# Tuning a minibinder against a DUF6504 protein

The target is a DUF6504 domain-containing protein from Arsenicicoccus.

Target sequence: MRRCEDTIEVRYELRQEGRPVQFIWRGRLYDVRSVVDHWRERRPWWREVPDTRSITPADLEEEVWRVEAAPGRSGSLGVYDLAVRGSRWQLVRLSD

Starting binder: SELSEEELAEMVEALEEEPEAEKIAAAILRIKEYMERTGAEENSFYKRQLDRLFDLLAKALEEEEEAEEENN

Co-folded model of the target and the binder:
Amino acid sequence: MRRCEDTIEVRYELRQEGRPVQFIWRGRLYDVRSVVDHWRERRPWWREVPDTRSITPADLEEEVWRVEAAPGRSGSLGVYDLAVRGSRWQLVRLSD
Amino acid sequence: SELSEEELAEMVEALEEEPEAEKIAAAILRIKEYMERTGAEENSFYKRQLDRLFDLLAKALEEEEEAEEENN
């Protein structure tokens, strides 16, 4: 899969632990067709935080959702890793 | 800046009357940024307006795609 660090806007379902259902990437709306897996990853805290006194172990982790998604009804299906920390989502890896 | 429930409802209604994909996407971003800044990520009213805008965006993009195909 290719690496990426693009900010995305994600529509998710609160009832299902924040399961993503759609996202906006590069001006296109992607429909999540399936969730392949989800897990937690540690992020490189040393790149993001000027004041480390506020950091807890939970602050260093992101939840990652690996999804199959396509842009629109006729778009090609791809695999996308969507990372979330708090309310911020990023596209971090893709195979389209 | 402030984004009251009334101002949000007016913004969504305006976009429903004159849908433009670029403006709808910008509104989604603005609302999400406001919710994060104010800690309102679980506010059901704002969440419902975001869902309306995602549905509206999907429709607007589909209509743009159909129009392009007809012009070819």
């Amino acid at each position: 899969m290719r690496r990426c660090e693009d900010t995305i806007e994600v529509r998710y379902e609160l009832r299902q632990e924040g399961r993503p259902v759609q996202f906006i990437w590069r001006g296109r709306l992607y429909d999540v067709r399936s969730v392949v897996d989800h897990w937690r990853e540690r992020r490189p805290w040393w790149r993001e935080v000027p004041d480390t006194r506020s950091i807890t172990p939970a602050d260093l982790e992101e939840e990652v959702w690996r999804v199959e998604a396509a842009p629109g009804r006729s778009g090609s299906l791809g695999v996308y890793d969507l990372a979330v920390r708090g309310s911020r989502w990023q596209l971090v890896r893709l195979s389209d | 800046s402030e984004l009251s429930e009334e101002e949000l409802a007016e913004m969504v209604e305006a976009l429903e009357e004159e849908p433009e994909a670029e403006k709808i996407a910008a509104a989604i971003l603005r609302i999400k940024e406001y919710m994060e800044r104010t800690g309102a990520e679980e506010n059901s009213f704002y969440k419902r307006q975001l869902d309306r805008l995602f549905d509206l965006l999907a429709k607007a993009l589909e209509e743009e795609e159909e129009a392009e195909e007809e012009n070819n």

Every structure and every judgement about binding here comes from computation, not from laboratory measurement.

## Helix 3 and the target's strands

Binder L57, on helix 3, rests against target I24. What does the swap L57F do? It brings a predicted gain, and this mutant becomes the incumbent, the best design so far, on which the next mutant is built. F57 keeps I24 and adds target L29, probably because the ring spans more of this hydrophobic patch. Nearby contacts shift too, with helix 2 losing some packing.

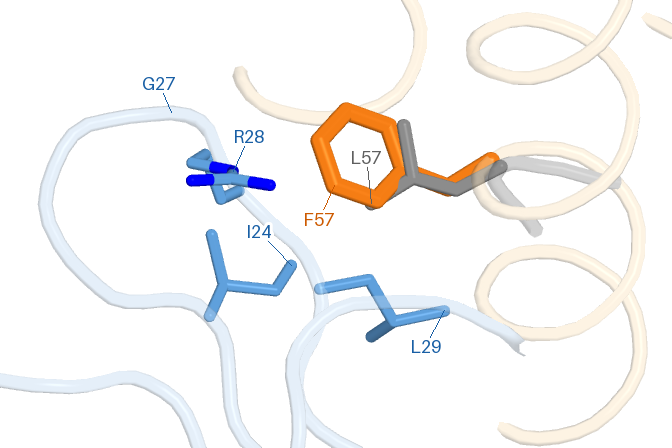
L57F beside target I24, G27, R28 and L29, with the old side chain gray, the new one orange and target residues blue. Only one of the repeated predictions is pictured each time, with dashes for its possible hydrogen bonds; only those that persist from model to model count as bonds in the text.

Binder D51 lies against target R11 and forms a salt bridge with it. How does D51T fare? The predicted loss is large, and the incumbent stays. The mutant cannot be placed reliably on the target, plausibly because neutral threonine cannot replace the charge that paired with the arginine.

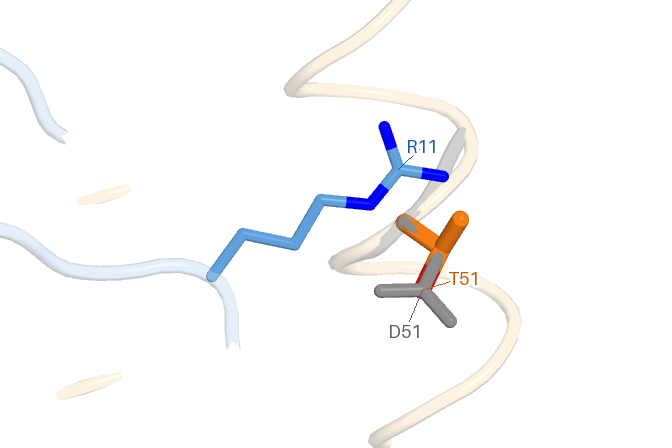
D51T laid onto the earlier design's pose, beside target R11.

Binder A58 grazes target L29, while binder L61 leans on target R28. What follows from A58S/L61Q? A predicted gain, so both swaps are kept. S58 only brushes target Q22 and L29, but Q61 sits against that leucine and hydrogen-bonds to its backbone. An amide can satisfy a backbone group as leucine cannot, which may explain the gain, though neither swap is tested alone.

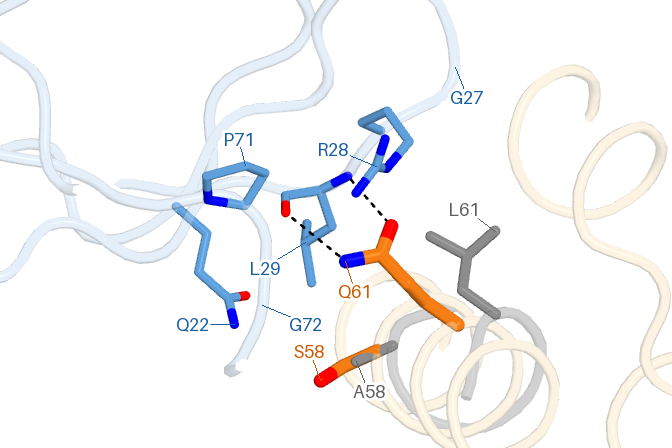
A58S/L61Q among target Q22, G27, R28, L29, P71 and G72.

Binder E42, in a loop, touches target L14, and binder F54 nestles among target E9, V10, R11, I24 and L29. What about E42K/F54I? The pair is dropped after a large predicted loss, with no dependable model of the complex. Isoleucine may fill the ring's space poorly, although the charge reversal at 42 could also contribute.

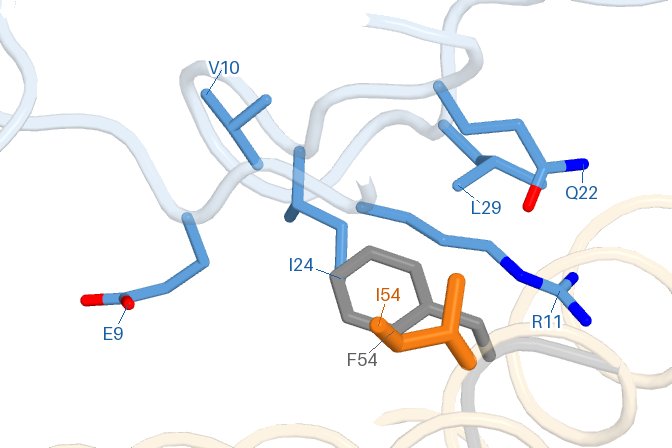
F54I laid onto the earlier design's pose, amid target E9, V10, R11, Q22, I24 and L29.

## Helix 2 and its neighbours

Binder E33, on helix 2, has no lasting contact with the target. Does E33R matter? It yields a predicted gain and joins the incumbent. R33 lies against target R88, putting two positive charges close together, so the contacts do not readily explain the result.

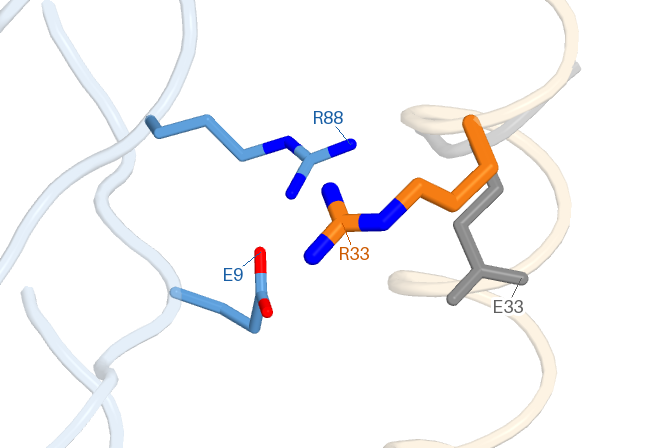
E33R with target E9 and R88.

The binder's own L29 skims target E9, and F54 occupies its site between target R11 and I24. Where does L29A/F54W lead? To essentially no predicted change, so the incumbent stands. A29 settles against E9, and W54 adds target Q22 and F23. Binder A25 reaches I24 and binder R33 pairs with E9, but binder D51 and F57 lose packing on target R11 and R28, respectively. These changes may cancel out.

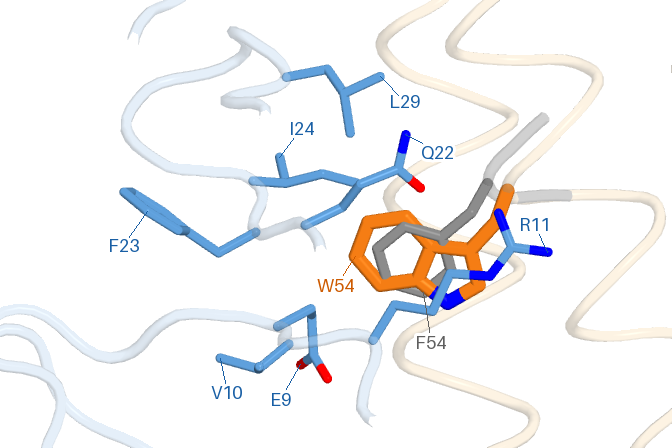
F54W amid target E9, V10, R11, Q22, F23, I24 and L29.

Binder I28 touches target E9, while binder E36 hydrogen-bonds to target S87 and forms a salt bridge with target R88. How does I28L/E36A compare? It shows a predicted loss and is set aside. L28 merely grazes target I24, A36 hardly reaches S87, and binder R33 leaves R88. Removing an acid that could offset both arginines is a likely cause, though I28L may share the blame.

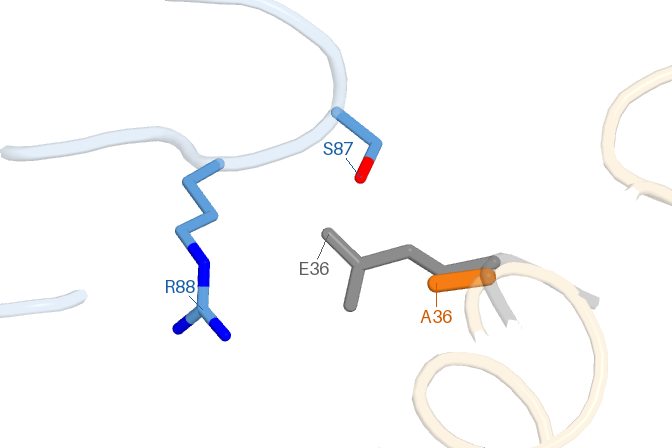
E36A beside target S87 and R88.

Binder I28 meets target E9, binder E41 brushes target Y12 and S87, and binder D51 pairs with target R11. What comes of I28M/E41H/D51G? A large predicted loss, and none is kept. M28 shifts to target I24, H41 skims Y12, and G51 scarcely meets R11. Binder K32 also trades its backbone hydrogen bond from target V10 to S87. The missing salt bridge is the leading suspect, given D51T.

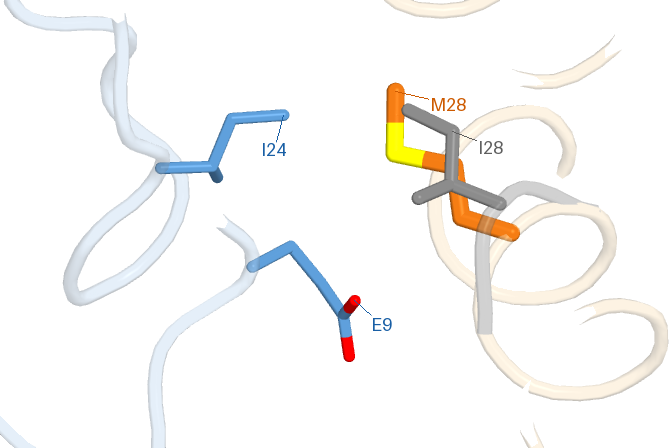
I28M with target E9 and I24.

Binder A25 makes no consistent target contact. What does the longer side chain of A25M achieve? The prediction is about level, and the swap is not adopted. M25 reaches target I24 and a few contacts form elsewhere, while binder F54 loses target L29. Added contact need not mean better predicted binding.

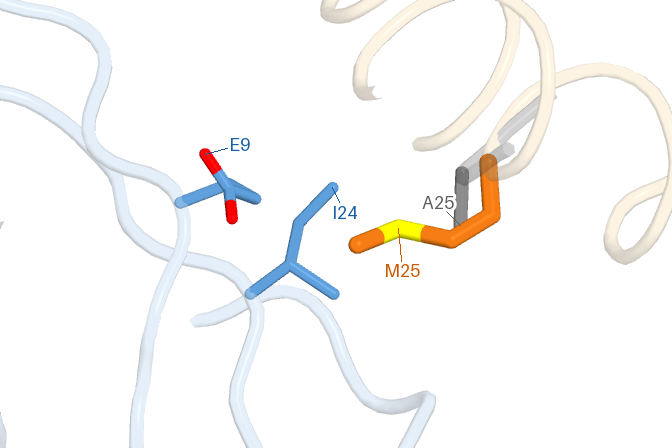
A25M near target E9 and I24.

## Along helix 3

Binder D51 and D55 both form salt bridges with target R11, and binder S58 lightly touches target Q22 and L29. What is the effect of D51E/D55Y/S58Q? A predicted loss leaves the incumbent in place. E51 preserves its bridge and Q58 hydrogen-bonds to Q22, but Y55 finds no steady partner. Losing the second acid at R11 may outweigh the additions.

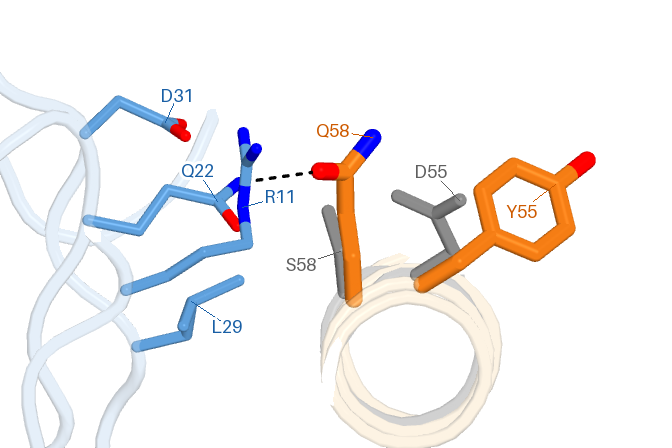
D55Y/S58Q with target R11, Q22, L29 and D31.

The ring of binder F54 contacts target E9, V10, R11, I24 and L29. How does F54Q perform? It is discarded with a large predicted loss. No trustworthy bound arrangement emerges, suggesting that a flexible, polar amide cannot stand in for a broad nonpolar ring here.

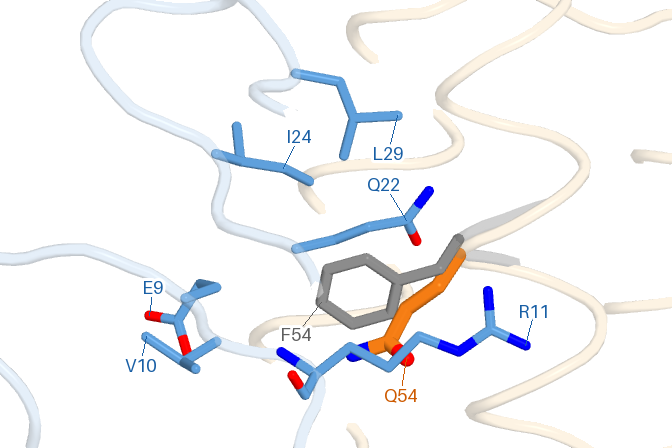
F54Q laid onto the earlier design's pose, among target E9, V10, R11, Q22, I24 and L29.

Binder E41 only skirts target Y12 and S87, whereas F54 lies across the strands. What happens with E41Y/F54Q? Again the predicted loss is large, the placement is uncertain and the incumbent remains. A tyrosine in the loop apparently cannot make up for the ring removed at 54.

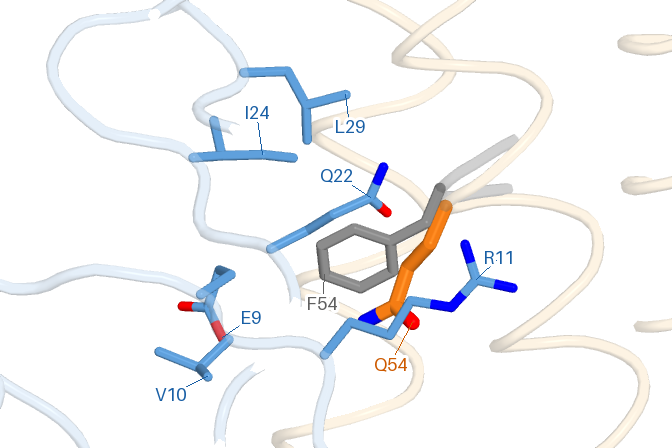
F54Q from this double mutant laid onto the earlier design's pose, with target E9, V10, R11, Q22, I24 and L29.

Binder E65 makes glancing contact with target R28 and P71. Does E65I shift the prediction? Hardly at all, so E65 stays. I65 holds no steady contact, which suggests that this peripheral position contributes little.

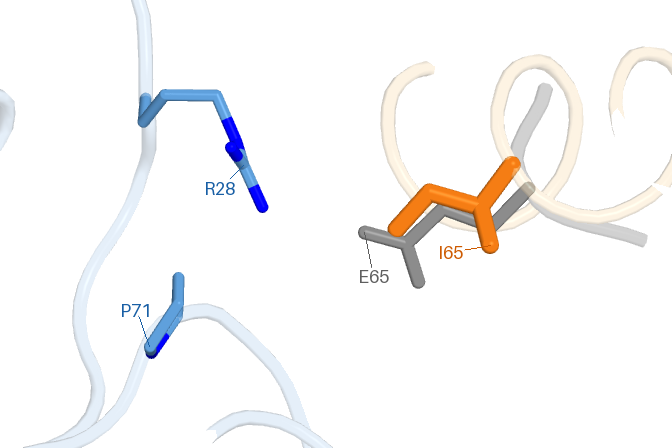
E65I near target R28 and P71.

What does F54W do alone, where binder F54 spans target E9, V10, R11, I24 and L29? It produces a predicted loss and is not retained. W54 again adds target Q22 and F23, but binder I28, D51 and F57 lose packing on target E9, R11 and R28, respectively. The bulkier ring may displace its neighbours, a cost that L29A seems to have offset earlier.

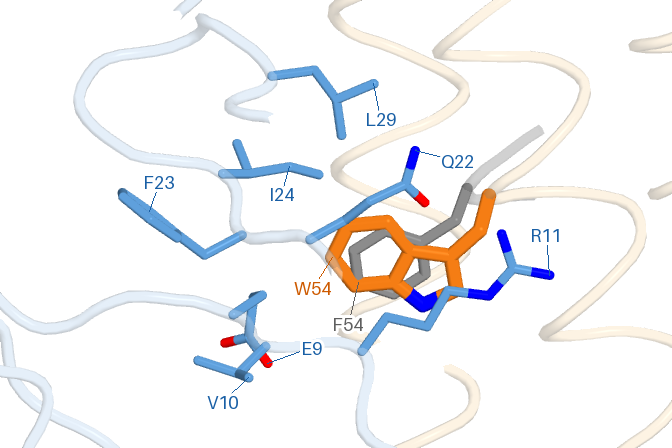
F54W surrounded by target E9, V10, R11, Q22, F23, I24 and L29.

## Around target I24 and L14

Binder A25 lacks a steady partner, binder K47 just reaches target Y12, and binder F57 covers target I24, G27, R28 and L29. How does A25M/K47Q/F57L turn out? A predicted gain makes it the incumbent. M25 covers I24 and G27, L57 retains I24 and L29, and Q47 hydrogen-bonds to Y12 while touching target L14. Binder R33 also gains a salt bridge with target E9. Since A25M alone was neutral and F57 earlier beat leucine, the benefit may come from Q47, or from methionine using room that the ring vacates.

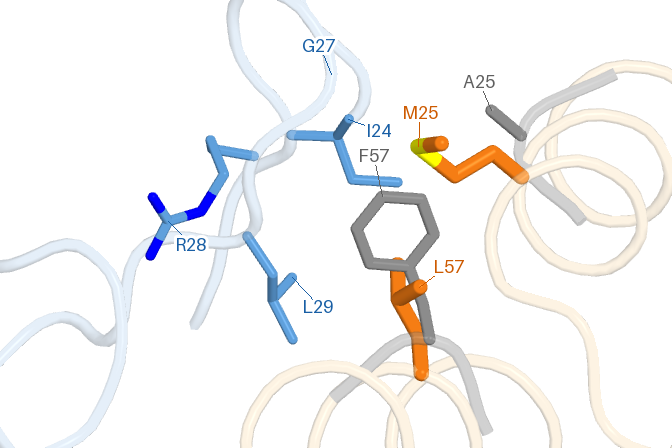
A25M/F57L beside target I24, G27, R28 and L29.

Binder E42 rests on target L14, and binder E62 grazes target R73. What does E42M/E62D change? The prediction is much the same, and neither swap is kept. M42 and D62 make similar contacts to their predecessors, while binder Q47 loses L14. Position 42 appears not to require an acid.

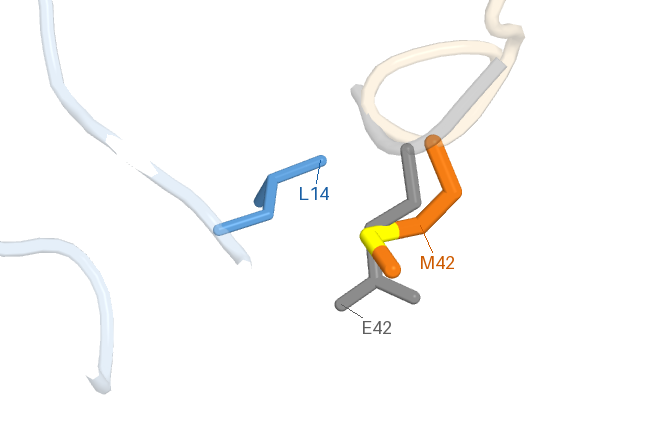
E42M next to target L14.

## The whole interface

The best design carries A25M/E33R/K47Q/A58S/L61Q, with position 57 back to leucine, and shows a large predicted gain over the start, with a confidently modelled interface.

Final binder: SELSEEELAEMVEALEEEPEAEKIMAAILRIKRYMERTGAEENSFYQRQLDRLFDLLSKAQEEEEEAEEENN

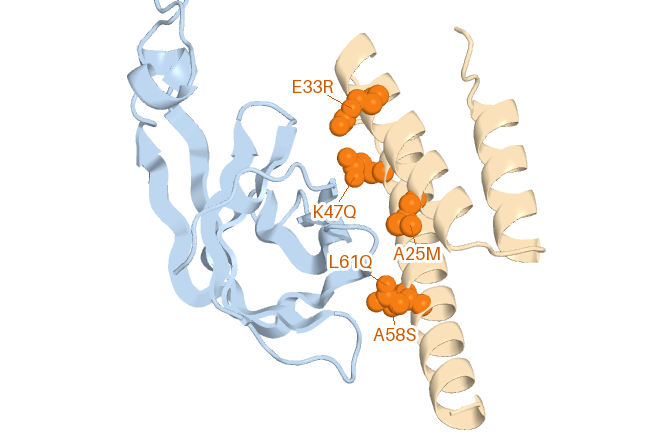
The final complex, with the target pale blue, the binder pale orange and side chains that differ from the start as orange spheres.

The predictions favor a binder built around phenylalanine at 54, set against target R11, I24 and L29, with acids at 51 and 55 pairing with R11. A hydrophobic residue at binder position 57 extends that patch, and the choice of leucine or phenylalanine may depend on its neighbours, such as M25.

Around this core, the favored design places glutamines at 47 and 61 to hydrogen-bond with target Y12 and the backbone of target L29, though both arrived with other swaps. On helix 2, it keeps K32 at the backbone of target V10, R33 near target E9, and E36 beside target S87 and R88.

The predictions argue most strongly against removing the ring at binder position 54 or the charge at 51. They also disfavor tryptophan at 54 on its own and, less certainly, losing the acids at 36 and 55.